Designing an antibody Fv against a putative quinol monooxygenase

The target is a putative quinol monooxygenase from Sphingomonas: MPVKIVAFLTPKPGREADLDTAVRAAVAGARTEPGNLRYDAWREKDGVRIVIDELYVDHDAVEAHRNAAHYIAFRGAAGDLLAGPPEVTVVEEIDVVA

The starting Fv, numbered sequentially along each chain, is: VH: DVQLQESGPSLVKPSQTLSLTCSVTGDSVRNILLSWIRKFPGNRLEYMGFVYRERYINYNPSLKSRISITRDTSKNQYYLDLNSVTTEDTATYYCANNFVKYWGQGTLVTVSA VL: DIVLTQSPATLSVTPGNSVSLSCRASQSIQNYVHWYQQKSHESPRLLIKYASKLASGIPSRFSGSGSGTDFTLSINSVETEDFGMYFCQQWINKIMTFGGGTKLEIK

In silico complex, binder last:
């Protein structure tokens, strides 16, 4: 069963550019994961948050992402860059294009 | 648990299109990620591809010019079309849940004049 | 294409003994390796995920190890039900390839 995730990353004031750099590296890493179908980063238009749109082939693929070296590196860097923990939400389909 | 059953012709002539059906029970083809895999004589396995929804398409590059994978959610079926077959396409064809909890029984297709 | 080379091609063993099956990749595939068993007249069955994680319902006598290019499937105390074909599979680039297989047979 594919797993859909939406994540929100709130940068510390003044660290927005550093977070962008870290996120671009995380995106590149995530897209190399065989079990990842989508990993796109969006910037909040009238705010500072980054929104990550993720899709995985199954739950094992989500766990592989969380154990991947590039994810661990991102989490290590993010400790200095984020105002709080990432907000991570697993979501279910209501209406999604076929 | 999801159950998969392959069906289609057992004999296809060279240059024709090989068309196979995977009938699914236990879940909707919309909700699961299925793939096609084939086993050649001599026990060599080859991943062929998958389609999840209409936008997530992954075909083996060696087959890209000849392969089409489609589905019908109302019939709960998953399809393989392989164009311009040769005798080298003789194999047992499986549909499988991607990352493989369950494979179908497989169907042998012989390509012969 | 990433080539997986399995060795030996055939392995004869007396039940109760332990064996190791080798899978070598032509380039690094990290830990994106699965192992499958296929017995006569059956569909392939997933044994090991991500090089070393035991799949659900698989006996603990099966284990996997390795990373990068060299991977091993181990069967501790082979049982008569274990005879058959064993395949490694890589999936690092979403285009899966399989090894040629190892036939495990009774000695």
């Amino acid at each position: 069963m594919p797993v859909k995730i939406v994540a929100f990353l709130t940068p510390k004031p003044g660290r927005e550019a550093d977070l962008d750099t870290a996120v671009r590296a995380a995106v590149a890493g995530a897209r190399t994961e065989p079990g990842n179908l989508r990993y796109d980063a969006w910037r909040e238009k009238d705010g500072v948050r980054i929104v990550i749109d993720e899709l995985y082939v199954d739950h094992d693929a989500v766990e592989a992402h969380r154990n991947a070296a590039h994810y661990i590196a991102f989490r290590g860097a993010a400790g200095d860059l984020l105002a709080g923990p990432p907000e991570v939400t697993v979501v279910e389909e209501i209406d999604v294009v076929a | 648990d999801v159950q998969l059953q392959e069906s289609g012709p057992s004999l296809v002539k060279p240059s024709q299109t090989l068309s196979l059906t995977c009938s699914v029970t236990g879940d909707s083809v919309r909700n699961i990620l299925l793939s096609w895999i084939r086993k050649f004589p001599g026990n060599r396995l080859e991943y062929m591809g998958f389609v999840y929804r209409e936008r997530y398409i992954n075909y083996n590059p060696s087959l890209k010019s000849r392969i089409s994978i489609t589905r019908d959610t109302s019939k709960n079926q998953y399809y393989l079309d392989l164009n311009s077959v040769t005798t080298e396409d003789t194999a047992t064809y499986y549909c499988a849940n991607n990352f493989v909890k369950y494979w179908g029984q497989g169907t042998l297709v012989t390509v012969s004049a | 294409d990433i080539v997986l080379t399995q060795s030996p091609a055939t392995l004869s063993v007396t039940p109760g003994n332990s064996v190791s099956l080798s899978c070598r990749a032509s380039q690094s595939i990290q830990n994106y390796v699965h192992w499958y068993q296929q017995k006569s007249h059956e569909s392939p069955r997933l044994l090991i995920k991500y090089a070393s994680k035991l799949a659900s319902g698989i006996p603990s006598r099966f284990s996997g190890s390795g990373s990068g290019t060299d991977f091993t499937l181990s069967i501790n105390s082979v049982e008569t039900e274990d005879f058959g074909m064993y395949f490694c599979q890589q999936w690092i680039n979403k285009i899966m390839t399989f090894g040629g297989g190892t036939k495990l047979e009774i000695k």

All structures here are computer models, and all effects on binding are predicted from them, not measured.

Is VH Tyr52→Phe with VL Trp91→Met tolerated without loss of affinity? Yes, and predicted affinity even improves. In CDR-H2, phenylalanine rests against target Pro2 and Leu37 as tyrosine did, so the hydroxyl seems unnecessary on this nonpolar patch. In CDR-L3, methionine keeps the contact with target Pro34 but gives up Gly35. Either replacement could be responsible, and both enter the working design.

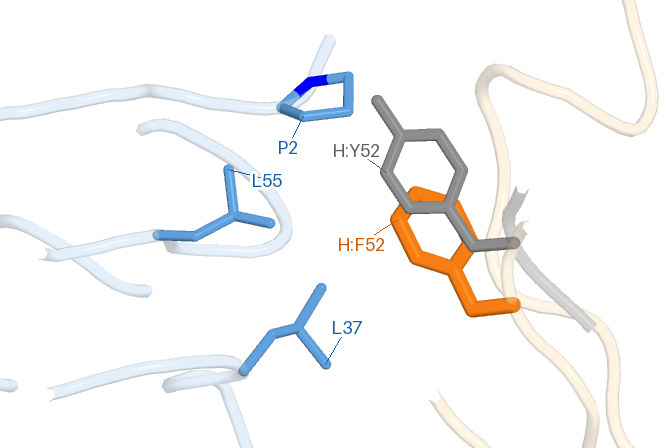
VH Tyr52→Phe, with the old side chain gray, the new one orange, and target Pro2, Leu37 and Leu55 blue. Here and below, any dashes link polar atoms that lie close in one sampled model; only those that persist from model to model count as bonds in the text.

Could VL Tyr32→Leu with VL Lys94→Tyr boost binding? No, predicted binding falls sharply. In the working design, VL Tyr32 lies against target Glu33 and Pro34, while VL Lys94 hydrogen-bonds to the backbone of target Arg31, Glu33 and Asn36. The mutant cannot be placed reliably on the target, perhaps because two holds on one stretch change together, and it is dropped.

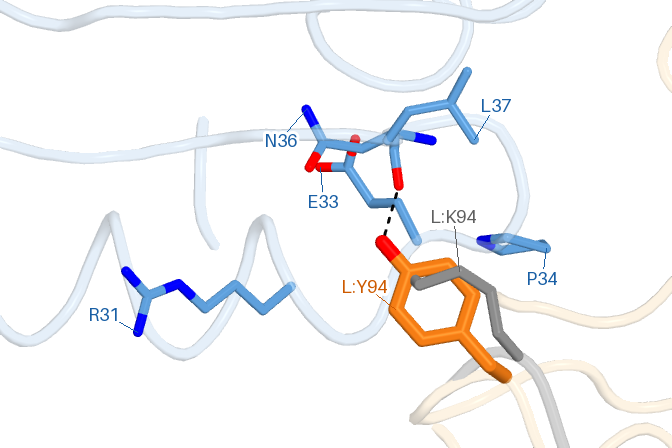
VL Lys94→Tyr beside target Arg31, Glu33 and Asn36.

Is VH Arg55→Glu with VH Phe99→Leu affinity-enhancing, affinity-reducing or affinity-neutral? Affinity-enhancing, by prediction. VH Arg55 puts a positive charge near target Arg38, and glutamate turns that likely repulsion into a salt bridge. In CDR-H3, leucine keeps the phenylalanine's contacts with target Pro34 and Val57 and adds Gly35. The charge reversal is an appealing explanation, though it is not tested alone. Both replacements are kept.

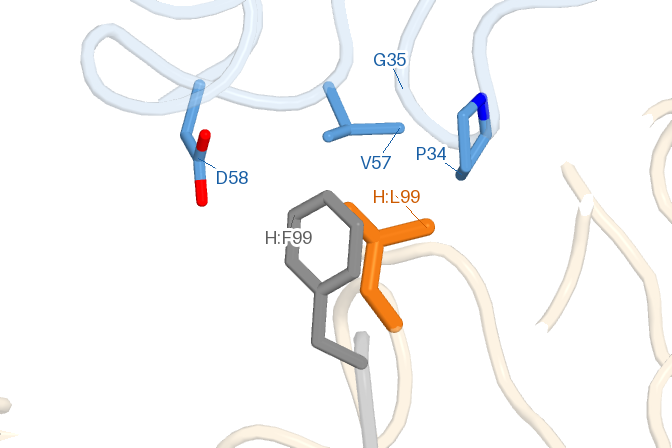
VH Phe99→Leu among target Pro34, Gly35 and Val57.

Do VH Phe52→Tyr, VH Arg53→Gly and VL Lys53→Arg make a better binder? No, the prediction is a much worse one. Glycine removes the salt bridge from VH Arg53 to target Glu93, and VH Arg30 loses its contacts with the target's tail, Val96 to Ala98. These losses seem the likeliest cause, since the tyrosine retains target Pro2 and Leu37 and adds Leu55, while the VL arginine trades a salt bridge with target Glu63 for one with Asp60. The working design stands.

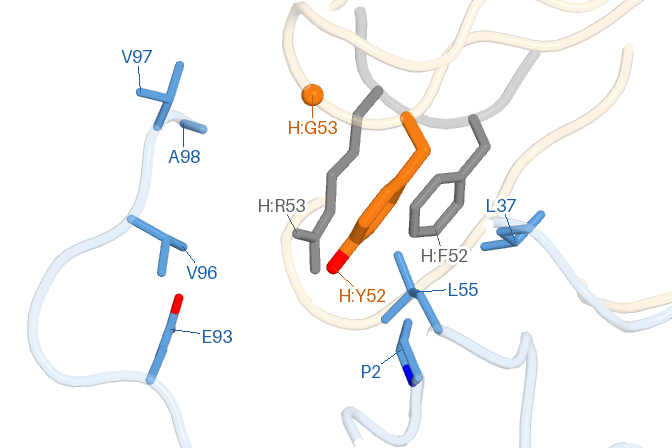
VH Phe52→Tyr and VH Arg53→Gly with target Pro2, Leu37, Glu93 and Ala98.

Can the Fv take VH Arg53→Asn and VL Lys94→Gln without losing affinity? No, a large loss is predicted, and the mutant is set aside. No dependable binding arrangement emerges. A neutral amide cannot reproduce the arginine's salt bridge to target Glu93, and glutamine may substitute poorly for lysine along the backbone of target Arg31, Glu33 and Asn36.

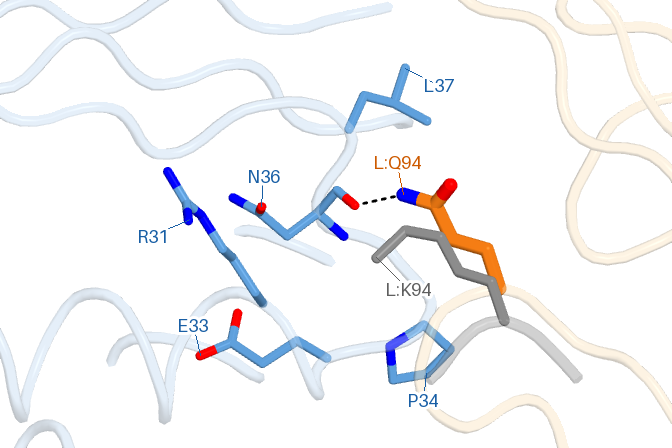
VL Lys94→Gln near target Arg31, Glu33 and Asn36.

Might VH Glu54→Arg with VL Ile29→Val strengthen binding? Yes, modelled binding improves, and both are carried forward. The CDR-H2 glutamate only grazes the target's tail, whereas arginine lies against Val97 and hydrogen-bonds to the Ala98 backbone. VL position 29 makes no lasting contact in either form, but nearby VL Gln30 and Tyr32 gain contacts with target Thr32, so valine may help indirectly.

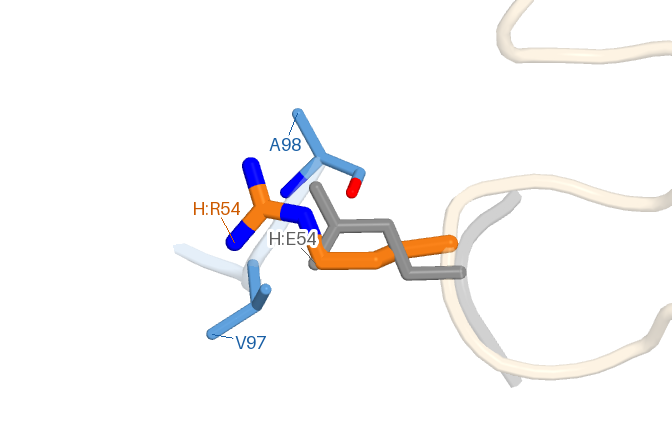
VH Glu54→Arg alongside target Val97 and Ala98.

Do VH Asn31→Gly and VL Lys49→His enhance affinity, reduce it or leave it level? They reduce predicted affinity, so neither stays. The CDR-H1 asparagine sits against target Met1 and Pro2, which glycine hardly reaches. In the VL framework, histidine still touches target Asp60 but lacks the lysine's salt bridge, as expected of a mostly uncharged side chain.

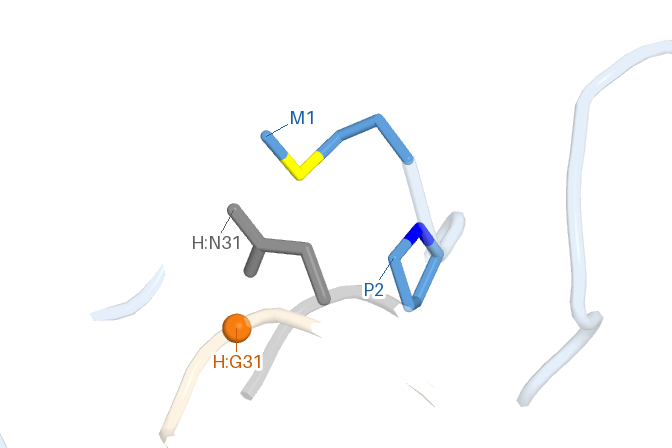
VH Asn31→Gly next to target Met1 and Pro2.

Is the binder better with VH Asn98→Lys, VL Tyr32→Leu and VL Lys94→Arg? No, it is predicted to be far worse, and all three are discarded. The original residues touch target Val57, Thr32 to Pro34, and the region from Glu33 to Leu37, respectively. The mutant yields no trustworthy complex, so blame cannot be assigned, but retaining a positive charge at VL position 94 does not rescue this combination.

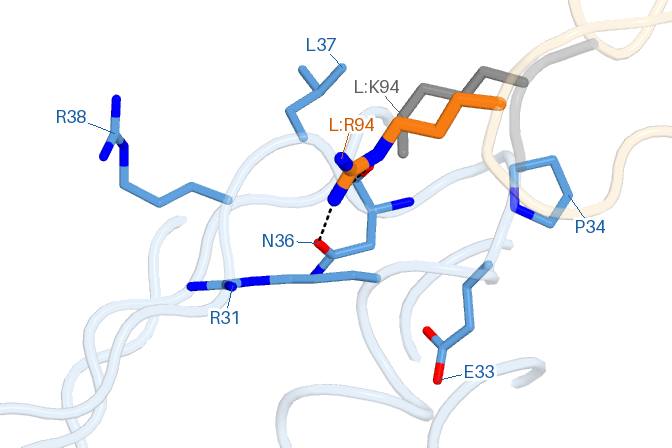
VL Lys94→Arg with target Glu33, Pro34, Asn36 and Leu37.

Does affinity survive VH Arg53→Ile with VL Asn93→Asp? No, computed affinity drops steeply, and the working design is unchanged. Isoleucine cannot replace the salt bridge to target Glu93. Aspartate brings a negative charge to a CDR-L3 position that touches target Thr32 and shares a backbone hydrogen bond with it. The mutant's placement is too uncertain to show what becomes of that bond.

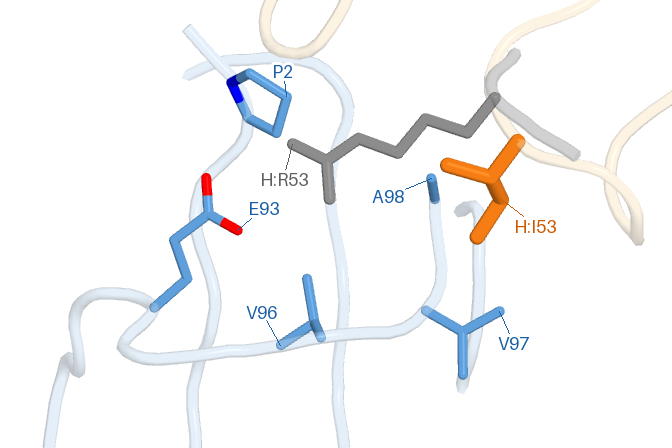
VH Arg53→Ile near target Glu93 and Val96 to Ala98.

Could VH Arg54→Gln with VL Tyr32→Lys tighten binding? No, much weaker binding is expected, and the pair is rejected. Glutamine gives up the arginine's hold on target Val97 and the Ala98 backbone. Lysine leaves the tyrosine's patch, target Thr32 to Pro34, to touch Ala64 and hydrogen-bond with Asn67, while VL Met91 loses target Pro34. The new contacts apparently do not compensate.

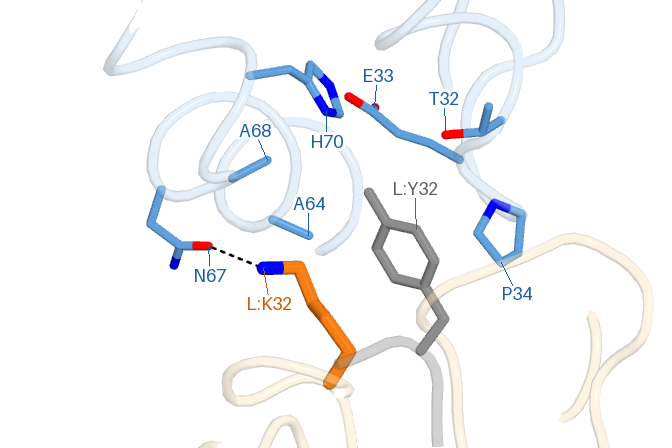
VL Tyr32→Lys with target Thr32 to Pro34, Ala64 and Asn67.

Which category fits VH Arg30→Tyr with VL Tyr32→His: enhancing, reducing or neutral? Strongly affinity-reducing, in the prediction, so neither is adopted. VH Arg30 forms a salt bridge with target Glu93 and a hydrogen bond to the Val96 backbone, and tyrosine lacks its charge. Histidine may cover target Thr32 to Pro34 less well than the larger VL tyrosine, although no reliable model of the complex is available to confirm this.

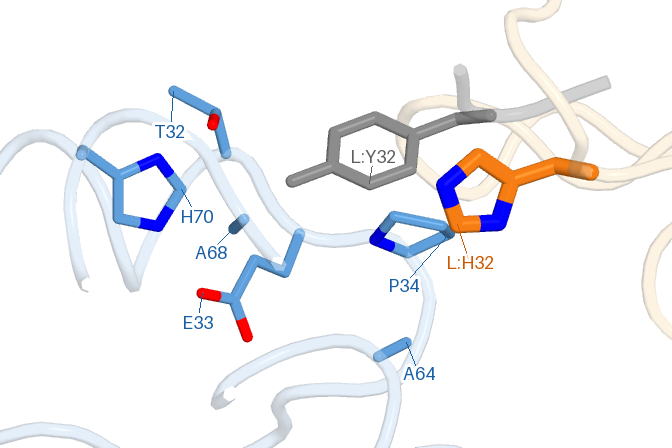
VL Tyr32→His beside target Thr32, Glu33 and Pro34.

Do VH Leu33→Met, VH Tyr56→Phe and VL Gln30→Asn improve the binder? Yes, they are predicted to, and all three join the working design. Methionine meets target Val57 as leucine did. Phenylalanine stays on target Leu37 and Leu55 without the tyrosine's hydrogen bonds to Leu37 and Arg38, and asparagine loses the glutamine's bond to target Thr32. Elsewhere, VH Arg30 and Arg54 settle against target Ala98, and VL Ile92 against target Thr32. Closer packing may outweigh the lost hydrogen bonds.

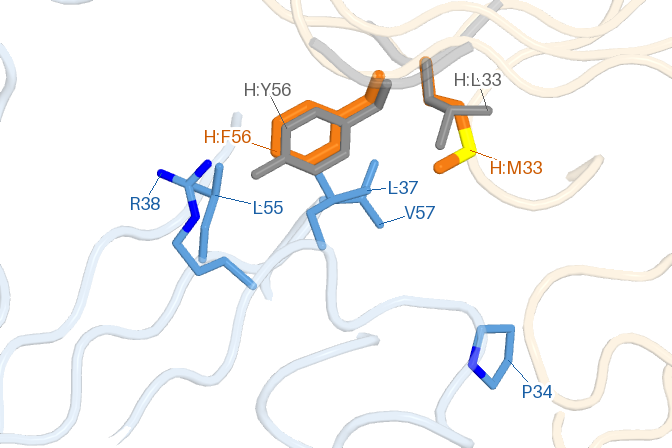
VH Tyr56→Phe and VH Leu33→Met among target Leu37, Arg38, Leu55 and Val57.

Are VH Leu99→His and VL Tyr50→Ser tolerated? No, predicted affinity suffers badly, and the mutant is dropped. Histidine keeps target Val57 and reaches Ala61 but abandons the leucine's contacts with Pro34 and Gly35. In CDR-L2, the small serine loses the tyrosine's contact with target Ala64. Both put more polar groups at nonpolar contacts, which plausibly explains the loss.

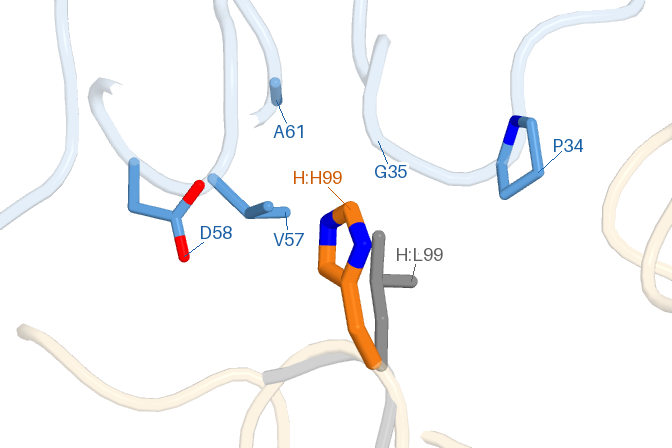
VH Leu99→His with target Pro34, Gly35, Val57 and Ala61.

Could VH Asn98→Pro with VL Asn93→His boost binding? No, modelled binding weakens, and neither is kept. Histidine preserves the backbone hydrogen bond with target Thr32 and also leans on that residue. Proline, however, loses the asparagine's contact with target Val57 and may constrain CDR-H3 unfavorably, making it the likelier cause.

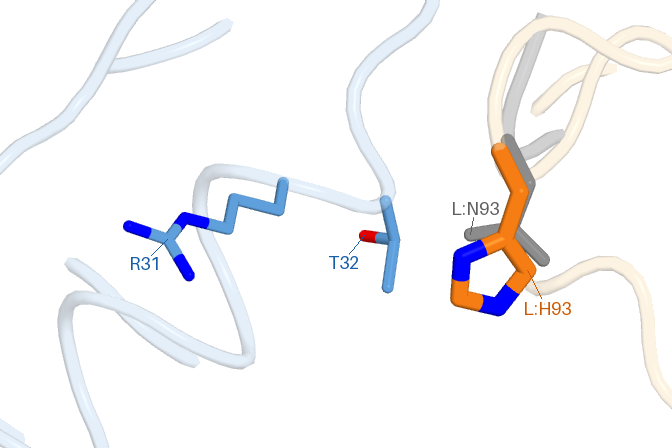
VL Asn93→His next to target Arg31 and Thr32.

How should VH Phe56→Tyr, VL Met91→Val and VL Ile92→Thr together be classed? As greatly reducing predicted affinity, so the working design stands. Tyrosine still contacts target Leu37 and Leu55, and valine still meets Pro34. Threonine loses the isoleucine's contact with target Thr32, and VH Arg30, Arg53 and Arg54 no longer rest against target Ala98. These changes only partly explain so large a fall.

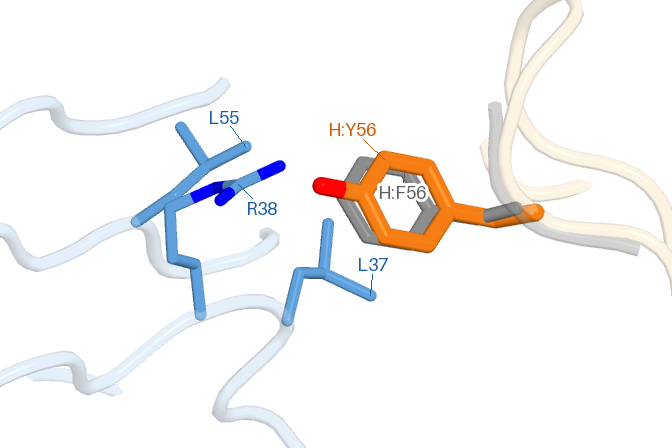
VH Phe56→Tyr beside target Leu37, Arg38 and Leu55.

Does VL Tyr32→Asn with VL Asn93→Tyr give a better binder? No, a far worse one is predicted, and it is set aside. VL Tyr32 spans target Thr32, Glu33 and Pro34, whereas asparagine reaches only Pro34. The new CDR-L3 tyrosine keeps the backbone bond to target Thr32 and adds packing against Arg31 and Thr32, but a ring here apparently cannot make up for the one removed from CDR-L1.

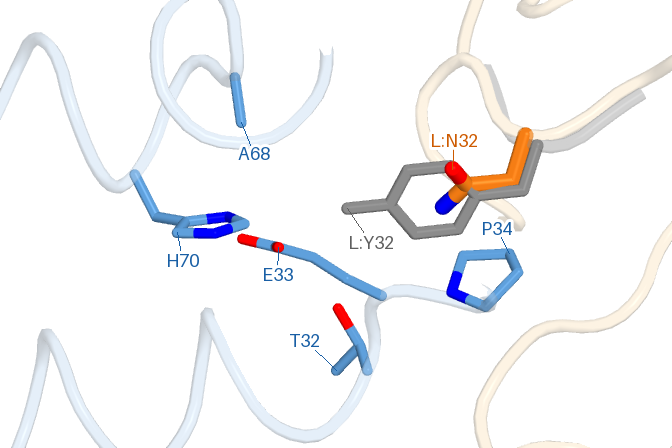
VL Tyr32→Asn near target Thr32, Glu33 and Pro34.

Can VH Arg54→Ser and VL Ile92→His be made at no cost? No, computed affinity declines, and both are discarded. Serine hydrogen-bonds to the backbone of target Ala98 but lacks the arginine's packing along Val97 and Ala98. Histidine only brushes target Thr32, where isoleucine sits closely. Here too, packing may matter more than added hydrogen bonds.

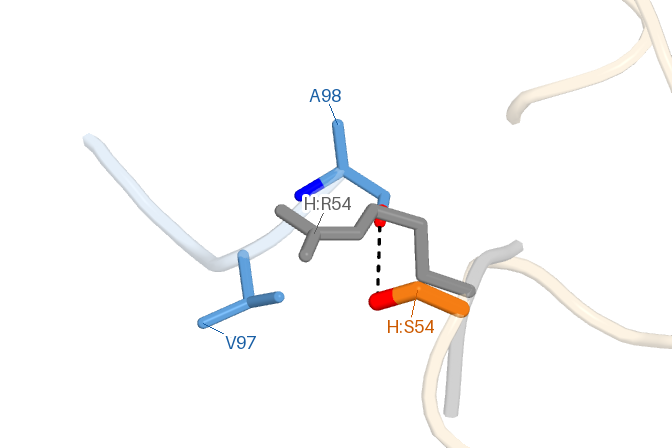
VH Arg54→Ser with target Val97 and Ala98.

Might VH Met33→Trp, VH Arg54→Pro and VL Asn30→Leu increase binding? No, they are expected to reduce it, and none is retained. Tryptophan keeps target Val57 and adds Pro34 and Leu37, while VL Lys94 loses target Leu37. Proline still meets target Val97 and Ala98, and leucine, like asparagine, scarcely reaches Thr32. The contacts do not clearly explain the result, though crowding or a stiffened CDR-H2 could contribute.

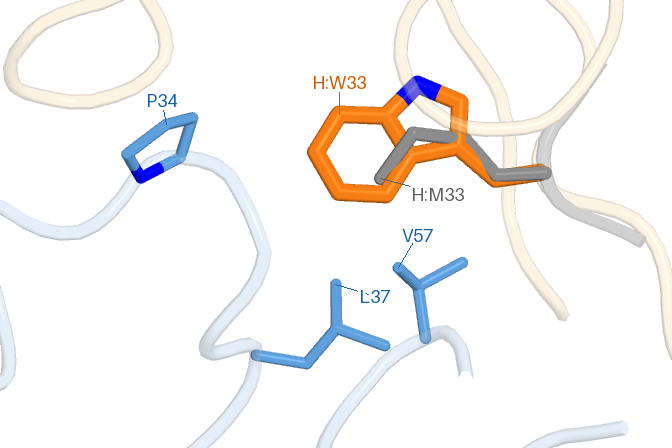
VH Met33→Trp among target Pro34, Leu37 and Val57.

The best design overall carries VH Leu33→Met, Tyr52→Phe, Glu54→Arg, Arg55→Glu, Tyr56→Phe and Phe99→Leu, with VL Ile29→Val, Gln30→Asn and Trp91→Met. Its interface is modelled with confidence, and it is predicted to bind far better than the starting Fv.

Its sequence is: VH: DVQLQESGPSLVKPSQTLSLTCSVTGDSVRNIMLSWIRKFPGNRLEYMGFVFRREFINYNPSLKSRISITRDTSKNQYYLDLNSVTTEDTATYYCANNLVKYWGQGTLVTVSA VL: DIVLTQSPATLSVTPGNSVSLSCRASQSVNNYVHWYQQKSHESPRLLIKYASKLASGIPSRFSGSGSGTDFTLSINSVETEDFGMYFCQQMINKIMTFGGGTKLEIK

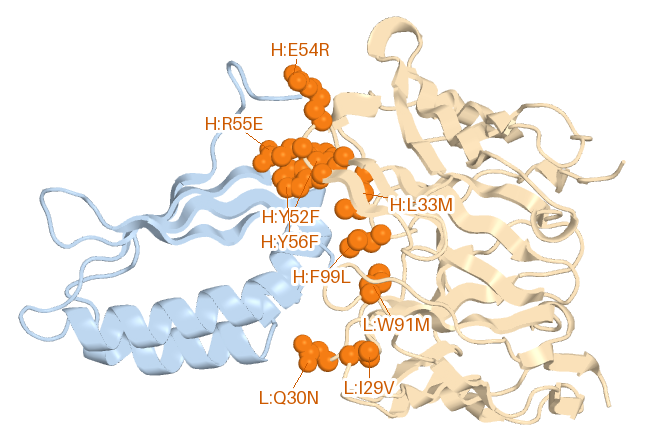
The final complex, with the target pale blue, the binder pale orange and side chains that differ from the start as orange spheres.

The predictions favor matched charges: VH Arg30 and Arg53 at target Glu93, VH Glu55 at target Arg38, VL Lys49 at target Asp60, and VH Lys101 at target Asp58 and Asp60. They also favor nonpolar cover, with VH Phe52 and Phe56 around target Leu37, VH Met33 and Leu99 on target Val57, and the long side chain of VH Arg54 along the target's tail. From target Thr32 to Asn36, they prefer the ring of VL Tyr32, nonpolar VL Met91 and Ile92, and VL Lys94 bonding to the backbone.

Because the replacements come in groups, single-position lessons remain inferences. Still, every mutant that replaces VH Arg53, VL Tyr32 or VL Lys94 is predicted to bind far worse. The predictions favor leaving those three alone, avoiding a positive charge beside target Arg38, and not trading close packing for small or polar side chains.